# Substitutions in a nanobody against a Cyclobacteriaceae cupin

The target was a cupin type-2 domain-containing protein from a Cyclobacteriaceae bacterium.

Target sequence: MAIRLITDVKSSDLNIKKIFKSDSCETLLFKLKKGEEIPNHVTQKKALLIMHKGKVVFHINTTDIELISGNTYEIPKDEVHNVKARADAIFFIVR

Starting nanobody, numbered sequentially like the target: QVQLVESGGGLAQAGGSLRLSCAASGRTDDDFLMAWFRQPPGKEREFVAAGLWLIDITYYADSVKGRFTISRDNAKNTVYLQMNSLKPEDTAVYYCAAGSNKLSIEPEDFKYWGQGTQVTVSS

Folding the sequences together gives this model.
């Protein structure tokens, strides 16, 4: 069975879940409440952020990038970044 | 239920190193966020470091950045805290803690706790 609702992931106590994995790629679901954040970190390989709902500020180097529903952003590897939710937000990371 | 057991504490000189281990047993499907906290003498428990291995993220209290490193051995279900360049103010009981996949530095958000291991740093 392949159809799943993103709301099936319990949201109140969980920020991140791997929702798909294959030999060459995985997809993570992120759920942040307004004011929550993913702290500074790097990724070991390039990743694609896909905004599903809400608003986040993606900070990389000295730049703040606002991402809202429908936006995508390519996260370079080895660059320090963080994500702050300005509203309750749901997004995916494909890597 | 998750059981956490810390080890590796002891006496060190300022500038020295220690490596703490936290062995986890029991159900681990809820335990993607692992953290170290410490309680200095006469003070409240404070955050030290955490790791969420699902996304290879680690984060640290400012007081330990660049000196301490959190890591994990997935095969042994064990988390480590490598403590370098130790200072007398690092003296504390160090606790391993586990929570859900919610990023947090607040002790109230961690469901499981180890018994603690004493680290003492002499000047």
């Amino acid at each position: 069975m392949a159809i799943r609702l993103i709301t099936d992931v319990k949201s109140s106590d969980l920020n991140i879940k791997k929702i798909f994995k294959s030999d060459s790629c995985e997809t993570l679901l992120f759920k942040l409440k307004k004011g929550e954040e993913i702290p500074n970190h790097v990724t070991q390989k390039k990743a694609l952020l896909i905004m599903h709902k809400g608003k986040v500020v993606f900070h990389i180097n000295t730049t703040d990038i606002e991402l809202i529903s429908g936006n995508t952003y390519e996260i370079p590897k080895d660059e320090v970044h963080n994500v702050k939710a300005r509203a309750d937000a749901i997004f995916f990371i494909v890597r | 239920q998750v059981q956490l057991v810390e080890s590796g504490g002891g006496l060190a000189q300022a500038g020295g190193s220690l490596r703490l281990s936290c062995a986890a047993s029991g159900r681990t499907d809820d335990d993607f966020l692992m953290a170290w906290f410490r309680q200095p003498p006469g003070k409240e428990r404070e955050f030290v470091a955490a790791g969420l291995w699902l996304i290879d993220i680690t984060y640290y209290a400012d007081s330990v950045k660049g000196r301490f490193t959190i890591s994990r051995d997935n095969a042994k279900n064990t988390v480590y805290l490598q403590m370098n360049s130790l200072k007398p103010e690092d003296t504390a009981v160090y606790y391993c803690a586990a929570g859900s996949n919610k990023l947090s530095i607040e002790p109230e958000d961690f469901k499981y706790w180890g018994q603690g291991t004493q680290v003492t740093v002499s000047s």

All structures were predicted, and the binding outcomes were computed from them rather than measured.

## Variant 1

The starting nanobody, the first baseline, received L54->F in CDR2 and N101->Y and L103->P in CDR3. L54 had packed against target I16 and K18 and hydrogen-bonded through its backbone to R95. N101 had grazed target residues 13–15, and L103 had rested on target I16 and I38.

The variant's predicted affinity decreased sharply, and it was dropped. No reliable pose emerged. The rings may have crowded the interface, or proline may have distorted CDR3.

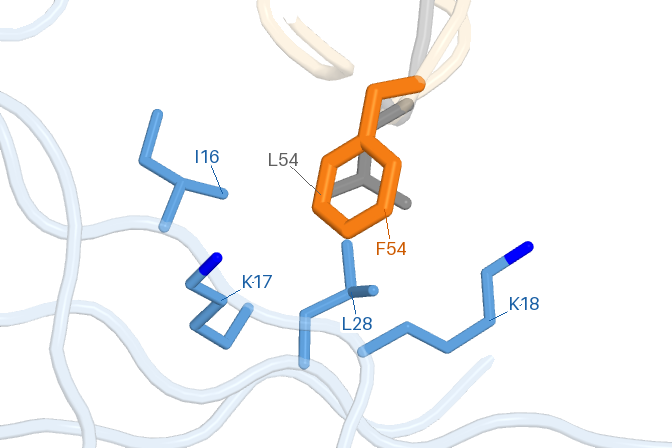
L54->F beside target I16, K18 and L28, with the old side chain gray, the new one orange and target residues blue. Here and below, any dashes link polar atoms that lie close in one sampled model; a bond that most other predictions lack is treated as absent in the text.

## Variant 2

G99->V and L103->I both lay in CDR3. G99 had made no steady contact, while L103 had touched target I16 and I38.

The modelled interaction benefited, and this variant became the baseline. I103 packed on target I38 and formed a backbone hydrogen bond to N15. Binder K102 gained a hydrogen bond to the target D13 backbone, although binder I55 lost target L28. V99 still made no steady contact. Both new residues are β-branched and may have steadied the loop, but their contributions could not be separated.

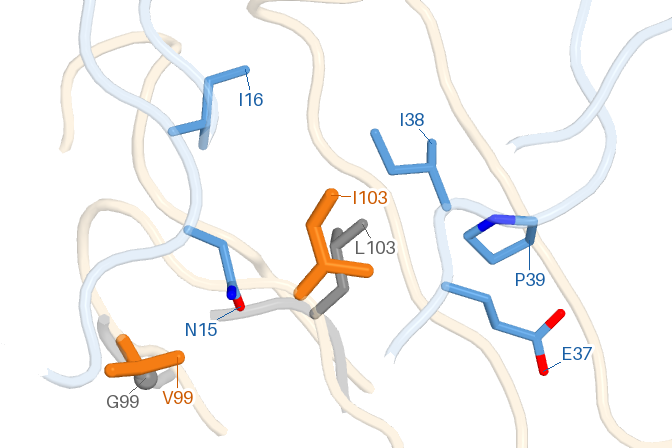
L103->I and G99->V with target N15, I16 and I38.

## Variant 3

L54->H was paired with K102->H. In the new baseline, L54 packed on target I16 and L28 and retained its backbone bond to R95. K102 hydrogen-bonded to the target D13 backbone and formed a salt bridge with E36.

Together, the substitutions severely impaired predicted binding and were discarded. The complex had no dependable pose. Histidine is more polar than leucine, and shorter and less often charged than lysine, so either site could have suffered.

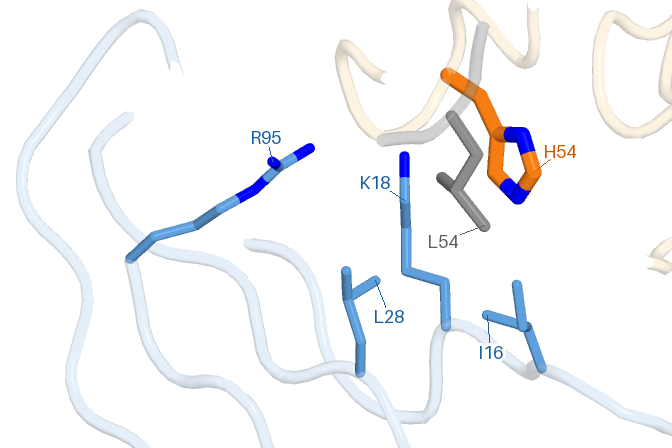
L54->H with target I16, L28 and R95.

## Variant 4

N101->M and K102->H altered neighbouring CDR3 residues. N101 had packed on target L14, paired backbone to backbone with N15 and I16, and made a further hydrogen bond to the I16 backbone. K102 had engaged target D13 and E36.

Computed binding went far down, leaving the baseline unchanged. With no credible pose, I could only suspect that the pair disturbed the polar contacts holding CDR3 against the target.

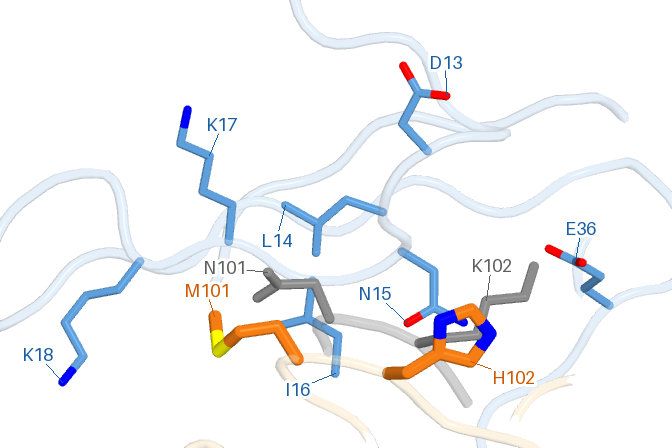
N101->M and K102->H with target D13, N15, I16 and E36.

## Variant 5

D56->A and Y59->S in CDR2 accompanied I103->V. D56 had brushed target H41, V42 and Q44, Y59 had packed on P39, and I103 had contacted N15 and I38.

Predicted affinity fell steeply, and the variant was not kept. V103 preserved both contacts, but A56 only grazed target V42, and S59 only skimmed P39 and N40. Three smaller side chains probably buried too little surface.

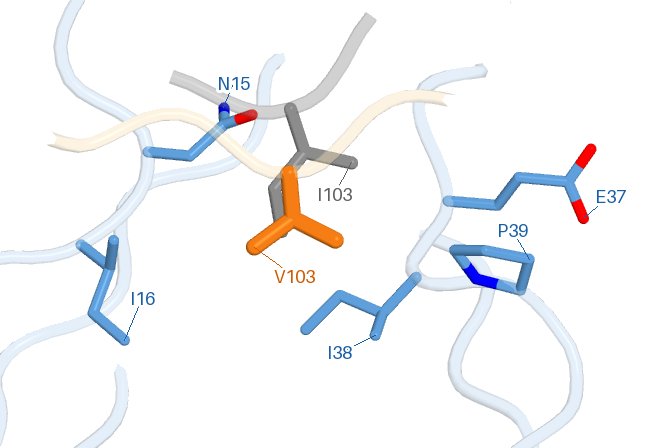
I103->V with target N15, I38 and P39.

## Variant 6

I55->L and I57->T in CDR2 came with the reversion I103->L. I55 had packed on target I16 and F30, I57 on P39 and H41, and I103 on I38.

The modelled interaction suffered, so the baseline stood. L55 traded its hydrophobic partners for target H41, and T57 kept only H41. L103 retained its contacts and added packing on target N15, but binder N101 lost its backbone pairing with I16. Poorer packing and looser pairing were both plausible causes.

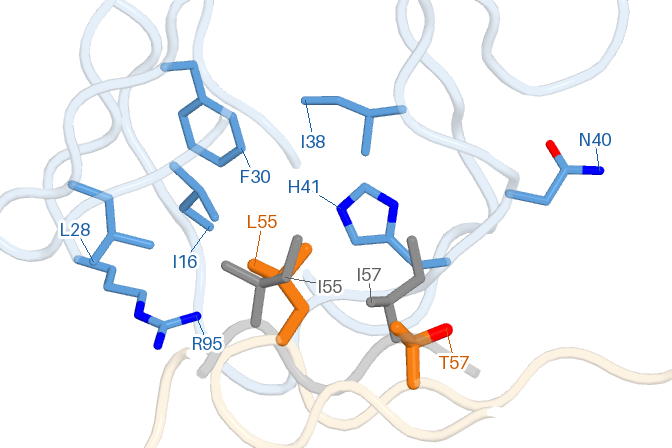
I55->L and I57->T with target I16, F30 and H41.

## Variant 7

D56->N and I57->F changed the CDR2 stretch facing a target loop. D56 had lightly touched target H41, V42 and Q44, and I57 had packed on P39 and H41.

The pair impaired predicted binding and was set aside. N56 packed on target Q44, but F57 lost H41, and binder K102 lost its hydrogen bond to D13. A flat ring may have fitted this loop less well than a branched aliphatic chain.

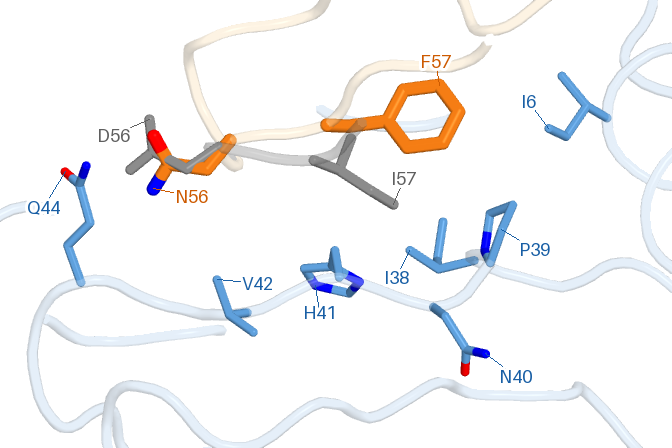
I57->F and D56->N with target P39, H41 and Q44.

## Variant 8

L54->E, N101->W and I103->Y were combined. L54 had packed on target I16 and L28, N101 had lain along L14–I16, and I103 had contacted N15 and I38.

Computed binding dropped heavily, and nothing was carried forward. No convincing pose was found. A carboxylate against hydrophobic residues would be costly, as might two large rings beside closely paired backbones.

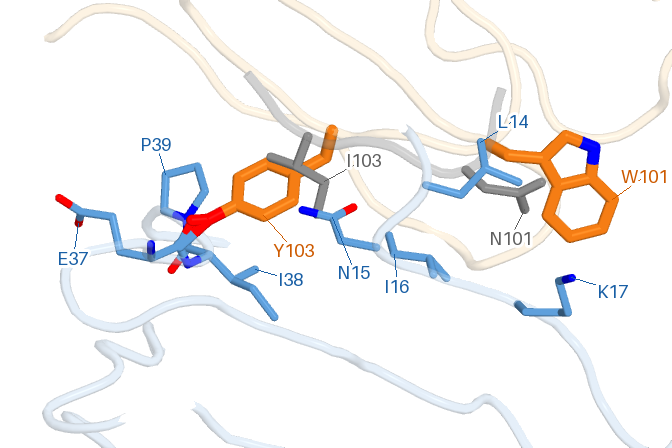
N101->W and I103->Y with target L14, I16 and I38.

## Variant 9

L54->M, Y59->S and I103->T replaced side chains that had packed on target I16 and L28, on P39, and on I38, respectively.

The variant's expected affinity decreased greatly, and it was dropped. Its pose was uncertain. Methionine is hydrophobic but unbranched, while serine and threonine offer less nonpolar surface, so packing may have weakened at several sites at once.

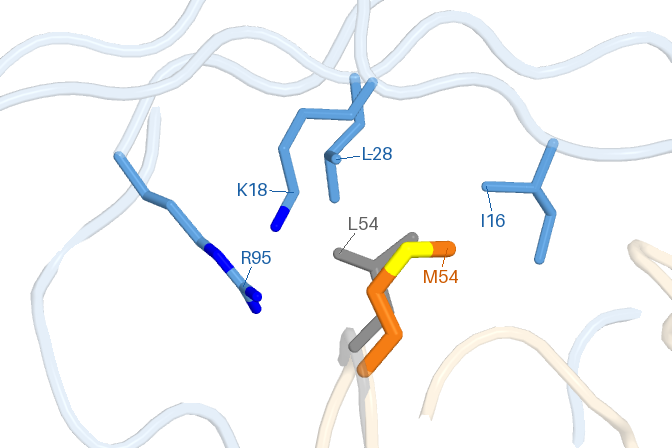
L54->M with target I16, L28 and R95.

## Variant 10

L54->F, I55->K and Y59->D all fell in CDR2. L54 and I55 had covered target I16, L28 and F30 between them, and Y59 had rested on P39.

The predicted interaction suffered badly, and the baseline remained. No trustworthy pose resulted. Two charges now replaced residues that had packed on nonpolar surface, a likely penalty whatever the phenylalanine did.

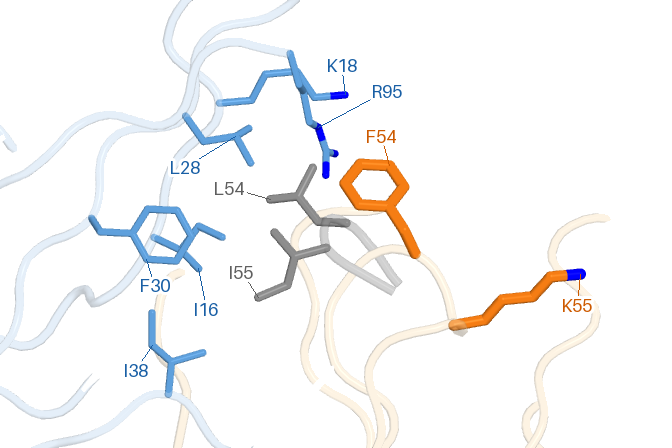
L54->F and I55->K, laid onto the baseline pose, with target I16, L28 and F30.

## Variant 11

Y59->F removed a hydroxyl from the ring that had packed on target P39. K102->Q removed the charge from the residue that had engaged target D13 and E36.

The pair greatly impaired modelled binding and was not retained. There was no reliable pose to inspect. Since phenylalanine preserves the ring, I suspected the lost charge near two acidic residues, though neither substitution was tested alone.

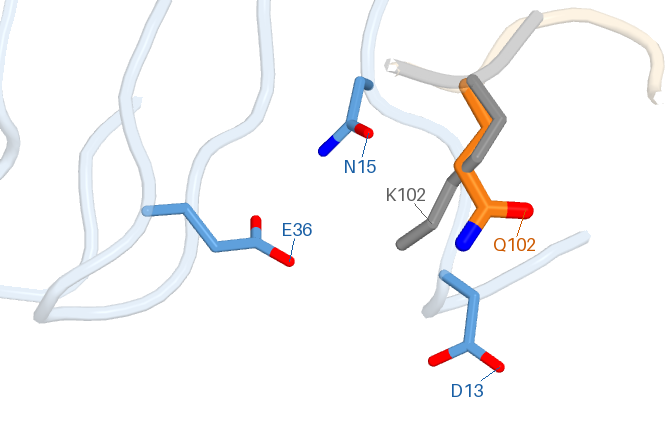
K102->Q, laid onto the baseline pose, with target D13, N15 and E36.

## Variant 12

I55->L returned, this time with Y59->H. I55 had packed on target I16 and F30, and Y59 on P39.

Predicted binding stayed about level, and the baseline was kept. L55 held both partners, unlike in variant 6, while H59 made no steady contact. Target I16 gained packing from binder I103 and lost it from binder L52, also in CDR2. Leucine could apparently serve at position 55, and the P39 contact of Y59 seemed dispensable in this setting.

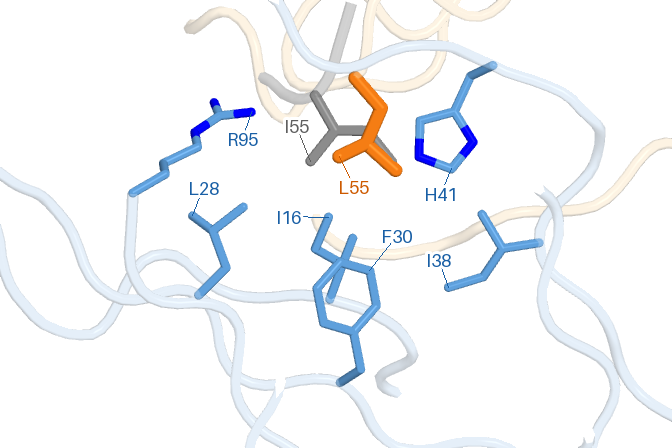
I55->L with target I16, F30 and H41.

## Variant 13

L54->F, I57->P and I103->L were introduced together. L54 had packed on target I16 and L28, I57 on P39 and H41, and I103 on I38.

Computed affinity decreased sharply, and the variant was discarded. It found no well-defined pose. Leucine at 103 had been compatible with a pose before, which pointed toward the bulk of F54 or the backbone constraint of P57.

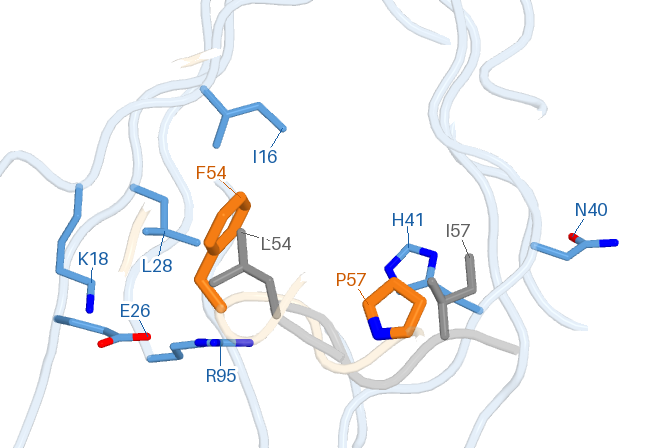
L54->F and I57->P with target I16, L28 and H41.

## Variant 14

K102->N and I103->M altered CDR3 where K102 had engaged target D13 and E36, and I103 had contacted N15 and I38.

The modelled interaction suffered greatly, so the baseline held. N102 made no steady contact. M103 still packed on target I38 but lost the backbone bond to N15, and binder N101 lost its pairing with target I16. CDR3 seemed to have loosened, perhaps for want of lysine's reach and charge or isoleucine's rigidity.

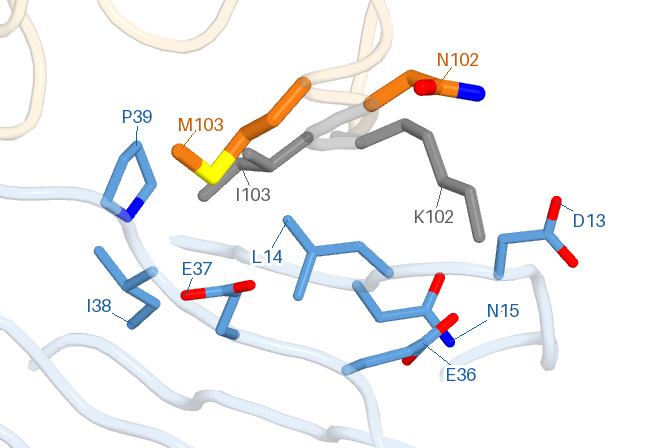
I103->M and K102->N with target D13, N15, E36 and I38.

## Variant 15

L54->R, I55->L and N101->I replaced three residues that had all contacted target I16, the first two through packing and the third through hydrogen bonds.

The combination severely impaired predicted binding and was dropped. No dependable pose was obtained. L55 had been tolerated in variant 12, so the likelier causes were arginine near target K18 and R95 or a branched side chain at 101.

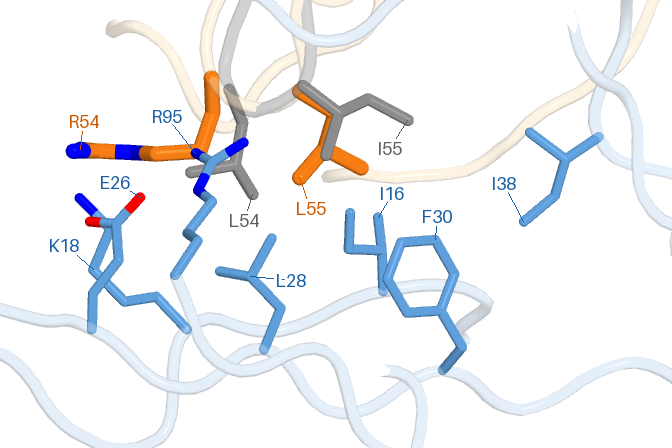
I55->L and L54->R, laid onto the baseline pose, with target I16, K18, F30 and R95.

## Variant 16

N101->K and I103->N were both in CDR3. N101 had run along target L14–I16, and I103 had bonded to N15 and packed on I38.

Expected binding went far down, and the baseline was unchanged. The pose was unresolved. Lysine may have been too long for position 101, and asparagine would make a poor partner for target I38.

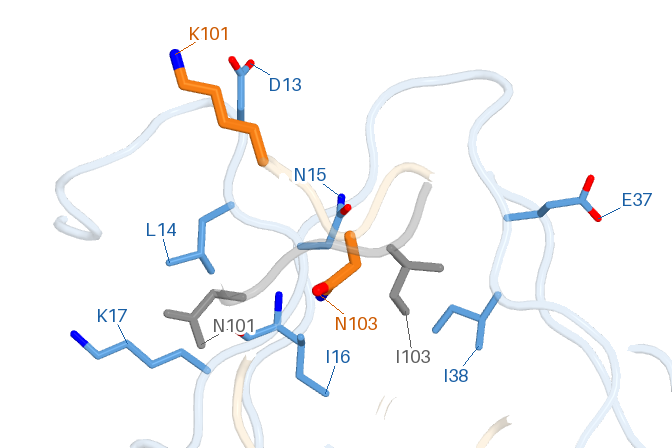
N101->K and I103->N, laid onto the baseline pose, with target L14, I16 and I38.

## Variant 17

L54->I and T58->R in CDR2 joined I103->M. L54 had contacted target I16, L28 and R95, T58 had grazed N40, and I103 had contacted N15 and I38.

Predicted affinity decreased, and the variant was not kept. I54 preserved all three contacts, but the pose shifted. R58 brushed target residues 2–4, and M103 paired with the target S12 backbone and packed on L14 and P39. Binder N101 switched its pairing from target N15 to L14, Y59 moved from P39 to V9, and K102 gained a salt bridge with D13, while L52 lost I16. The new arrangement apparently did not repay what was lost.

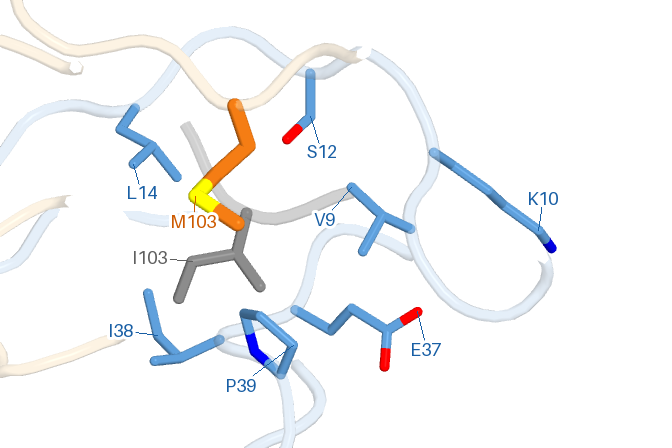
I103->M with target S12, L14 and P39.

## Variant 18

D30->N in CDR1 came with L54->K and N101->Y. D30 had formed a salt bridge with target K18, L54 had packed on I16 and L28, and N101 had lain along L14–I16.

The computed interaction suffered heavily, and the variant was discarded. No credible pose remained. Removing an acid and adding a lysine near target K18 was probably unfavourable, and tyrosine may have crowded position 101.

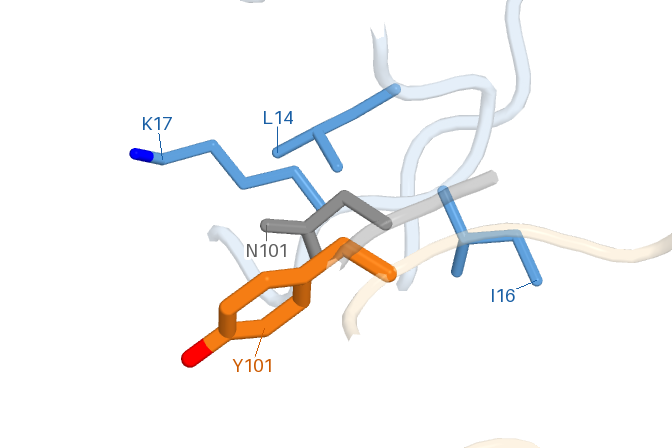
N101->Y with target L14, I16 and K17.

## Variant 19

I57->L in CDR2 was combined with N101->G and S104->T in CDR3. I57 had packed on target P39 and H41, N101 had packed on L14 and paired with N15 and I16, and S104 had made no steady contact.

The substitutions improved predicted binding, and all three were kept. L57 retained both partners, and binder I55 and D56 gained packing on target H41 and Q44, respectively. G101 gave up the L14 packing and the extra hydrogen bond but kept the backbone pairing. T104 made no steady contact. Glycine may have let the backbones settle together, although the gain could not be assigned to one substitution.

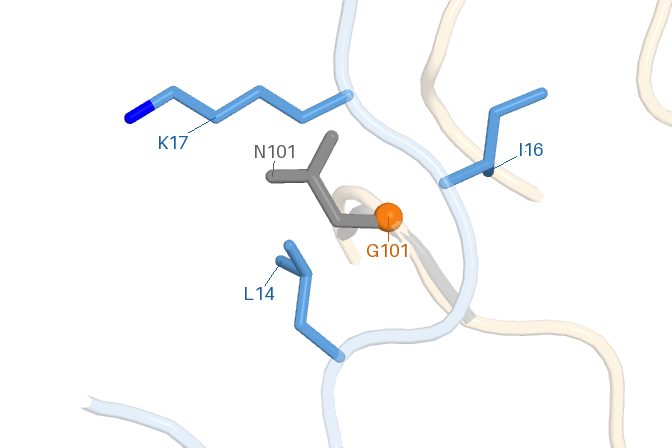
N101->G with target L14, I16 and K17.

## What the predictions favor

Variant 19 was the best design overall, carrying I57->L, G99->V, N101->G, L103->I and S104->T. Its predicted binding was far better than that of the starting nanobody, with moderate confidence in the interface.

Final sequence: QVQLVESGGGLAQAGGSLRLSCAASGRTDDDFLMAWFRQPPGKEREFVAAGLWLIDLTYYADSVKGRFTISRDNAKNTVYLQMNSLKPEDTAVYYCAAVSGKITIEPEDFKYWGQGTQVTVSS

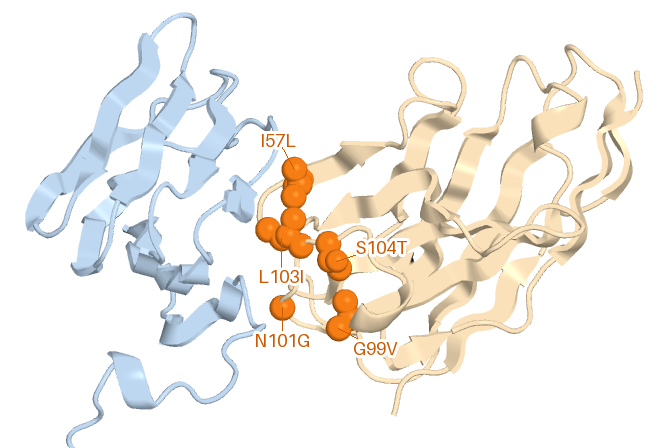
The final complex, with the target pale blue, the binder pale orange and side chains that differ from the start as orange spheres.

The predictions favored branched aliphatic side chains over the target's hydrophobic strand residues. Binder L52, L54 and I55 converged on target I16, with L54 also reaching L28 and bonding through its backbone to R95, and I55 reaching F30 and H41. Leucine or isoleucine suited binder position 57 against target P39 and H41. On either side, binder D56 packed on target Q44 and Y59 on P39.

In CDR3, they favored backbone pairing with target N15 and I16 through glycine or asparagine at 101, lysine at 102 beside target D13, and isoleucine at 103 against target I38. The salt bridge to target E36 was not among the final contacts, but every variant lacking K102 fared far worse in the models.

The changes to avoid were aromatic or charged residues at 54, side chains bulkier than asparagine at 101, loss of the lysine at 102, and polar residues at 55 or 103. Every substitution was tested alongside others, so these preferences remain inferences from combined changes.